# Refining a minibinder against a Vibrio type I secretion domain protein

The target is a Vibrio protein containing a type I secretion C-terminal target domain; the sequence used here may be just one domain of it. The site combines strands bearing aromatic and aliphatic side chains with loops rich in leucine and acidic residues. The binder is a 64-residue minibinder with two helices. All structures and binding effects are computational predictions, with no experimental measurements behind them.

Target sequence: MTAVSTASNGDQAYSTPLDINLNVTLNSQDIDQSAESEDSYLIGSDAGITLAAGTGDDYILGGDGDDVLIGGLGSDILTGGAGSDIFKWTEDTVDNGAIDTITDFSVNEDTIDLKDVIADLNDPTAGIDDLLAHIQADYDASTENVSLNITTDANVQQTIVVENLGTSIDFNGLSSNEIVESLLNHGVIDNG

Starting binder: SRKRRELRESLVEALNEAIEGLIEAMEEAEKEGASEEVFEEIKKTYKKIFRSIFMYYLELIKAA

A model of the two together, with the target as the first chain:
Amino acid sequence: MTAVSTASNGDQAYSTPLDINLNVTLNSQDIDQSAESEDSYLIGSDAGITLAAGTGDDYILGGDGDDVLIGGLGSDILTGGAGSDIFKWTEDTVDNGAIDTITDFSVNEDTIDLKDVIADLNDPTAGIDDLLAHIQADYDASTENVSLNITTDANVQQTIVVENLGTSIDFNGLSSNEIVESLLNHGVIDNG
Amino acid sequence: SRKRRELRESLVEALNEAIEGLIEAMEEAEKEGASEEVFEEIKKTYKKIFRSIFMYYLELIKAA
């Protein structure tokens, strides 16, 4: 069994034989752990950076900057922090059966970016029915969480839980389609 | 903010301390000739500890 080594430049990266990585930046450097298979903890700074985890069940805290968070494969916990943050999925990061959780979504500041995996979100001629074919939503009034069930263009089924979103938007009594329409109208899901 | 930055720094310090604890636990188990089941239980325990530390500081940062 071998000891974990760390970087000496003010950023810290740990690889343990126990499937745990810790990555911290004290500067404005992006964190790219997308090739890592271990559970990772990515912690950003006050600068706007991109934080990308790999496979495994990862934990990302962006910090105070305007950050881009990419959880990768597996079930990830994503916290943007302060600033205007983007939670992004790509063809390489959507995962059947995985549940990604956004813990602190801030309406009017943050966005969910699915444009790489649902082409109709980039298409100004696409109608709402085209988007509703890809996105279903469920609101849980007891937690005020919204669960998104995404069917990508490649037919991957991704679940995204947005915690406490009901504290910012009133979803009571809304159908799945009405919730999705509300998320698009509030700019929660980026359709631009 | 300065408070959120200080909390992130405290989070990193707490995670590093827990990593040191994990390394010590694994080294002690290896020295004692522990079974693979013991190593797996140590891993499972520390994964819970890391998650607990992260979620605790996350709550503080969200409130700051």

Substitutions are always in the binder, and each mutant is built from and compared with the running best.

## 1. L22F, E30M, F54M

With L22F, E30M and F54M, the mutant scores far below the starting design. No reliable binding mode emerges. Binder L22 had rested against target L18, E30 had no steady partner, and F54, in helix 2, lay across target Y41, Y59 and L61. Losing that ring from an aromatic patch may be costly, but the substitutions cannot be separated.

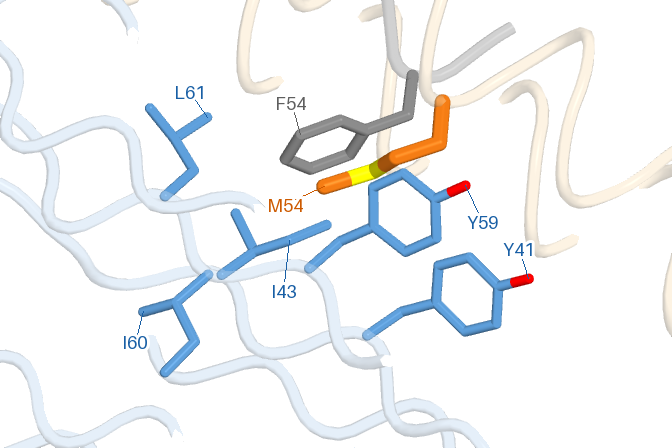
F54M near target Y41, Y59 and L61, with the old side chain gray, the new one orange and target residues blue. The close-ups each come from a single predicted structure, whose polar contacts are dashed; only those that persist from model to model count as bonds in the text.

## 2. I19T, F39R

The modelled interface improves with I19T and F39R. In helix 1, position 19 trades target L22 for Y14, and binder R8 gains contact with target S45. Position 39 has no steady partner before or after, so the contacts offer no clear explanation. Both substitutions enter the running best.

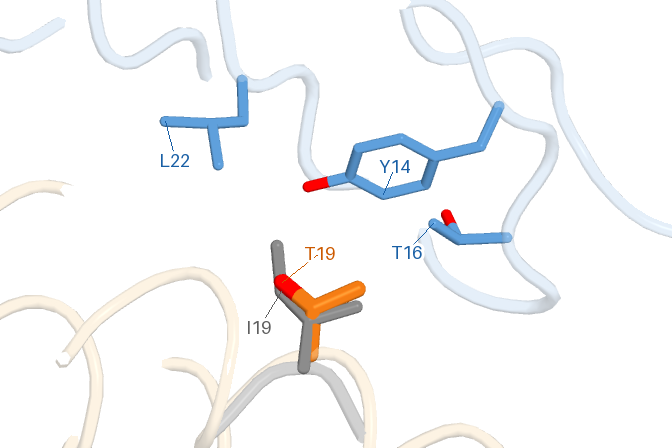
I19T near target Y14, T16 and L22.

## 3. S1R, L15V

Together, S1R and L15V are predicted to weaken binding greatly, and the binder can no longer be placed with confidence. Binder S1 had made a backbone hydrogen bond to target D64, while L15 touched target L22. Valine is shorter than leucine and less suited to a helix, which may matter here.

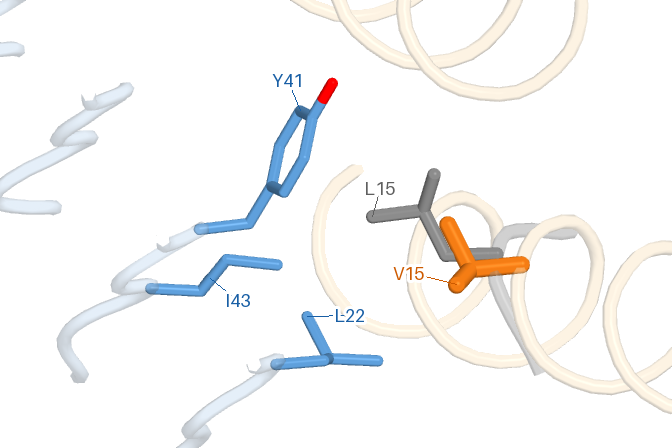
L15V near target L22, Y41 and I43.

## 4. L22Y, E27R, F50R

The mutant carrying L22Y, E27R and F50R scores above the running best and replaces it. The binder shifts on the target. Its Y22 leaves target L18 and grazes target L22, R27 brushes target L18, and R50 keeps target Y41 while giving up I20.

Along helix 1, R8 gains a hydrogen bond to the target S45 backbone, E9 reaches target L26, and V12 reaches T25. Binder L15 loses target L22 and now lies against V24 and Y41, while binder K43 and K62 lose target L18 and D104, respectively. The benefit may come from the new seating as a whole.

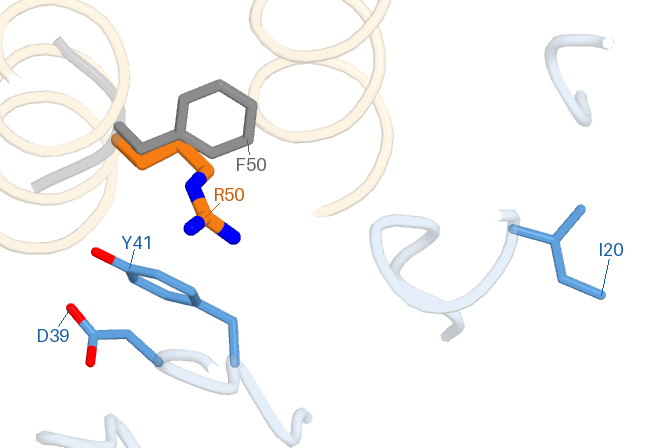
F50R near target I20, D39 and Y41.

## 5. R8K, L15M, E20D

Combining R8K, L15M and E20D makes the modelled interface deteriorate. Binder K8 retains the salt bridges to target D46 and D64 and picks up L26, but loses I43, G63 and the hydrogen bond to the G44 backbone. Binder M15 keeps leucine's partners, and position 20 still has none. Arginine's broad, flat tip may therefore supply more than charge, though R8K is not tested alone.

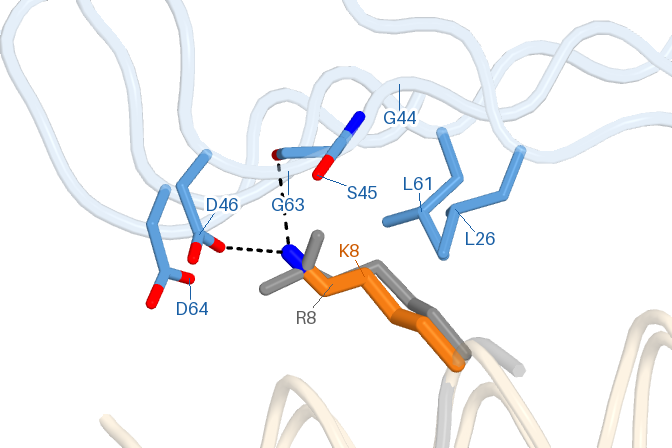
R8K near target G44, S45, D46 and D64.

## 6. T19V, Y22V, I61V

T19V, Y22V and I61V yield a mutant that scores far below the running best. Binder V19 still meets target L22, V22 moves to target I20, and V61 loses a faint contact with target L61. Binder K43 also loses its salt bridge to target E38, and M55 leaves target Y59. Valine's poor fit to helices may contribute, but these contact changes do not fully explain so large a drop.

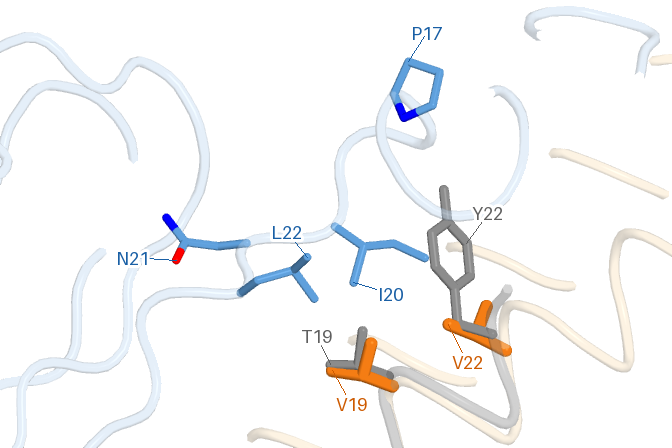
T19V and Y22V near target I20, N21 and L22.

## 7. R8M, L15V, L58Y

Predicted binding weakens sharply with R8M, L15V and L58Y. The model finds no convincing complex. Methionine cannot reproduce the salt bridges from binder R8 to target D46 and D64, valine shortens the side chain facing target V24 and Y41, and tyrosine adds bulk where L58 met target T79. Any of these could be responsible.

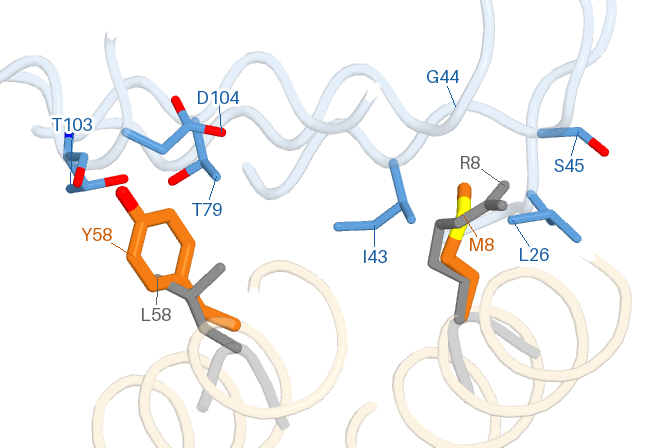
R8M and L58Y, laid onto the earlier design's pose, near target G44, S45, T79 and T103.

## 8. E20K, R27I, E30R

With E20K, R27I and E30R, the modelled interface deteriorates. Binder I27 keeps a light touch on target L18 and adds A3, V4 and S5, while R30 also skims S5 and K20 finds no steady partner. These glancing contacts do not account for the decline.

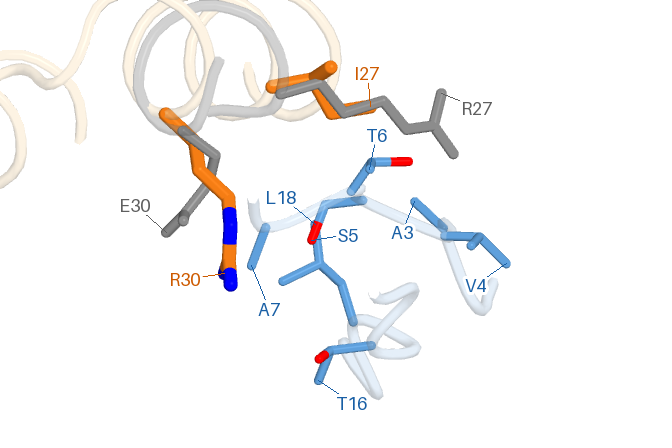
E30R and R27I near target A3, V4, S5 and L18.

## 9. E20P, Y46F, K47L

E20P, Y46F and K47L leave the mutant about level with the running best, which is kept. Binder F46 settles against target I20 and L22, and L47 trades faint contacts with target E38, D39 and Y41 for a firmer one with D39. Binder P20 has no steady partner. Binder T19 and R50 gain hydrogen bonds to the target L22 backbone, but M55 loses target Y59 and I77, so gains and losses may cancel.

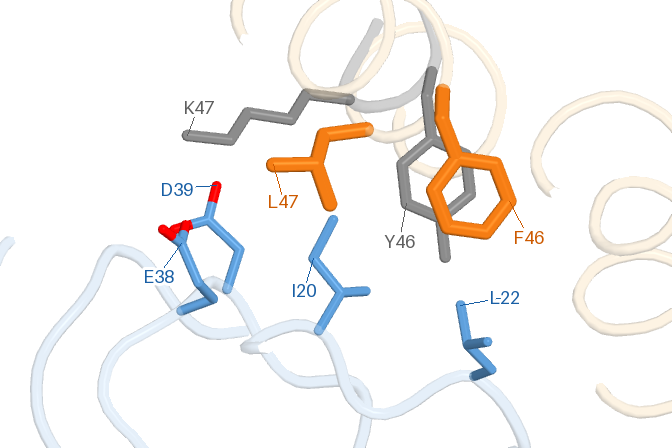
K47L and Y46F near target I20, L22, E38 and D39.

## 10. E20V, F54V, I61W

The combination E20V, F54V and I61W is predicted to weaken binding severely. No dependable pose remains. Binder F54 had spanned target Y41, I43, Y59 and L61, a surface valine is probably too small to cover. This echoes mutant 1, although bulky tryptophan, replacing an isoleucine that only grazed target L61, could also interfere.

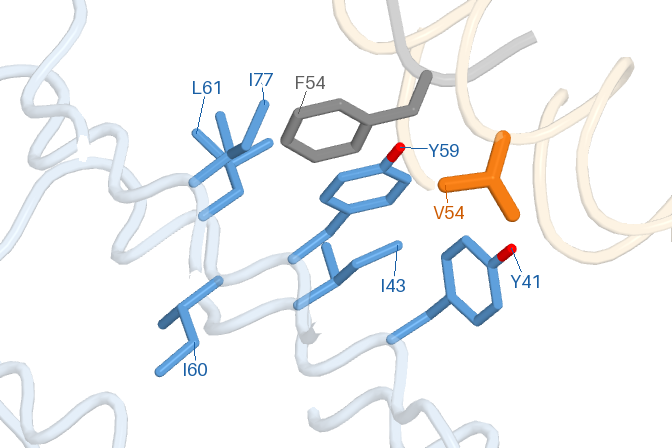
F54V near target Y41, I43, Y59 and L61.

## 11. E9V, K47N

Predicted binding is essentially unchanged by E9V and K47N, and neither is kept. Binder V9 loosens the contact with target L26, N47 brushes target D39 and Y41 but no longer E38, and R50 gains a hydrogen bond to the target D39 backbone. Position 47 again appears tolerant.

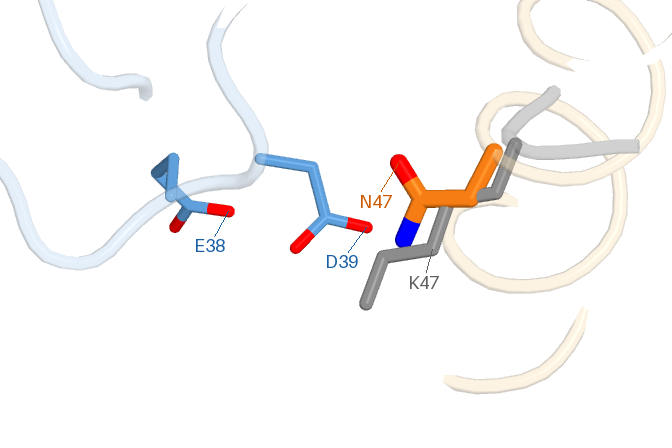
K47N near target E38 and D39.

## 12. A34G, R50F

Making A34G and R50F gives a mutant that scores below the running best. Loop position 34 has no steady target contact either way. The restored binder F50 regains target I20 alongside Y41, and the pose shifts: binder L15 returns to target L22 and Y22 meets target L18. Meanwhile, R8 loses its bond to target S45, and V12 loses target T25 and L26. This partial reversal of mutant 4 suggests that R50 supports the preferred seating.

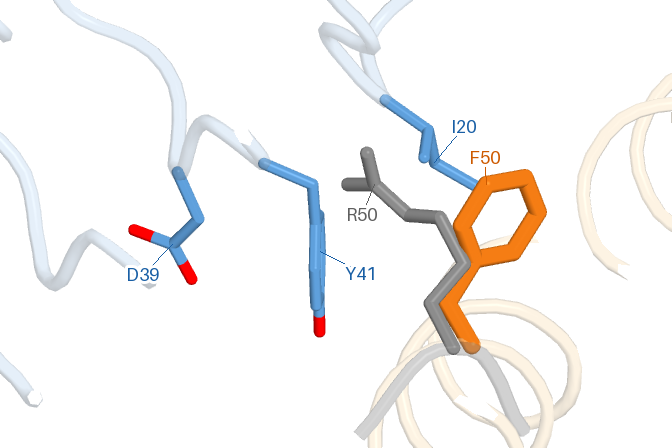
R50F near target I20, D39 and Y41.

## 13. L15D, Y46F

The modelled interface deteriorates steeply with L15D and Y46F. Binder D15 loses target V24 and Y41, while F46 moves from target L22 to I20. Binder R8, V12 and N16 lose their links to target S45, I43 and V24, respectively. Y46F was tolerated within mutant 9, so the likelier cause is aspartate, whose charge suits this hydrophobic surface poorly.

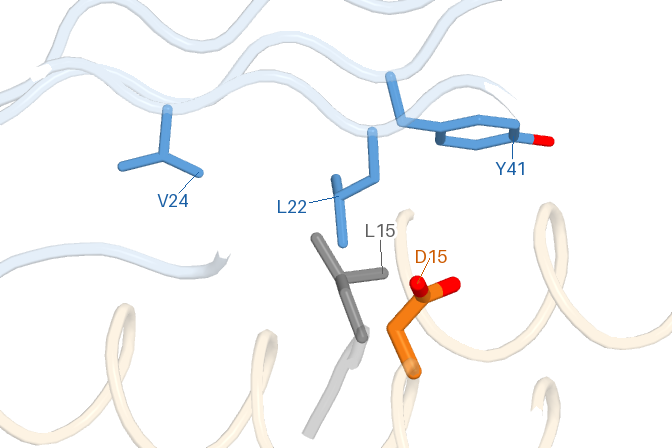
L15D near target L22, V24 and Y41.

## 14. R5E, K31R, Y46W

Together, R5E, K31R and Y46W are predicted to strengthen binding, and all are carried forward. Binder W46 makes firmer contact with target L22 than tyrosine did, and R50 gains a hydrogen bond to the target D39 backbone. Position 31 still has no steady partner.

There are apparent costs. Binder E5 touches target S45 but replaces a salt bridge to target D46 with a nearby like charge, and binder R8 and R51 lose hydrogen bonds to target S45 and Y59, respectively. The larger ring at position 46 may outweigh these, but its effect is not isolated.

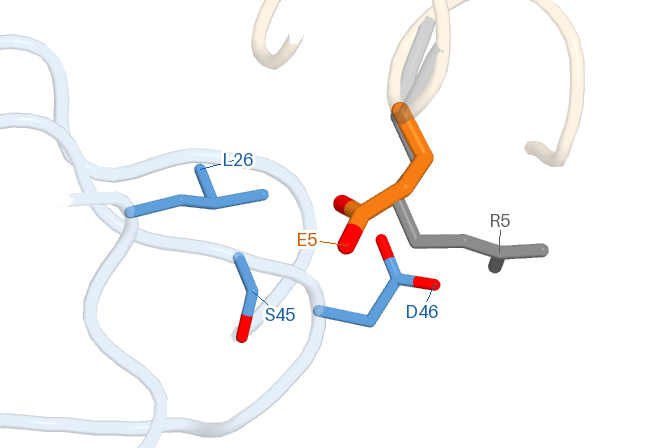
R5E near target L26, S45 and D46.

## 15. E40R, R50L, M55I

With E40R, R50L and M55I, the mutant scores far below the running best. Binder L50 keeps target Y41 but cannot make arginine's hydrogen bond to D39, I55 loses target Y59 and I77, and R40 has no steady partner. The pose shifts, bringing binder W46 to target I20 and R4 against D64. Binder L15 swaps target V24 for L22, and V12 loses target T25 and L26, as it did when R50 was replaced before.

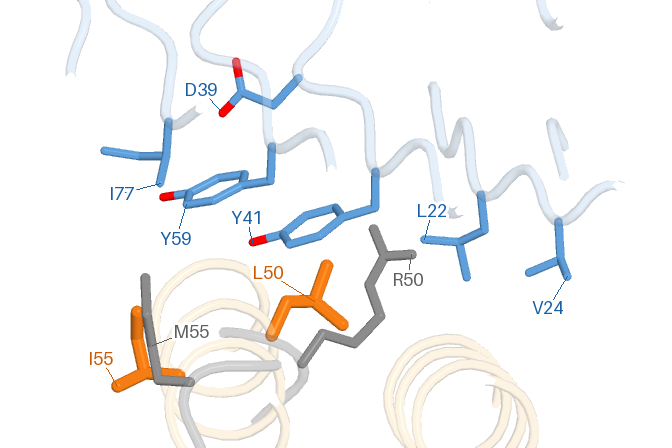
R50L and M55I near target D39, Y41, Y59 and I77.

## The resulting design

Mutant 14 is the best overall. It carries R5E, I19T, L22Y, E27R, K31R, F39R, Y46W and F50R, scores far above the start, and has a confidently predicted interface.

Final binder: SRKREELRESLVEALNEATEGYIEAMREAEREGASEEVREEIKKTWKKIRRSIFMYYLELIKAA

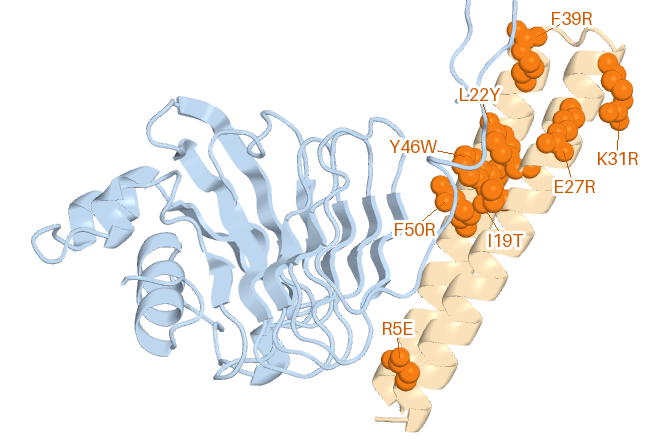
The final complex, with the target pale blue, the binder pale orange and side chains that differ from the start as orange spheres.

## What the predictions favor

Because substitutions came in groups, these preferences are inferences. At the centre, the predictions favor an aromatic binder F54 over target Y41, I43, Y59 and L61, supported by hydrophobic V12 and L15 near target V24 and M55 against target Y59 and I77.

Around that core, they favor binder R8 between target D46 and D64, and R50 beside target Y41 and the D39 backbone. A large aromatic at binder position 46 appears to suit target L22. Binder position 47 seems flexible, and the salt bridge from position 5 is dispensable in the final combination.

The predictions argue against shortening or charging binder L15, shrinking F54, replacing R8 even with lysine, or returning position 50 to a hydrophobic residue. Added contacts at the rim do not appear to help when the central ones are lost.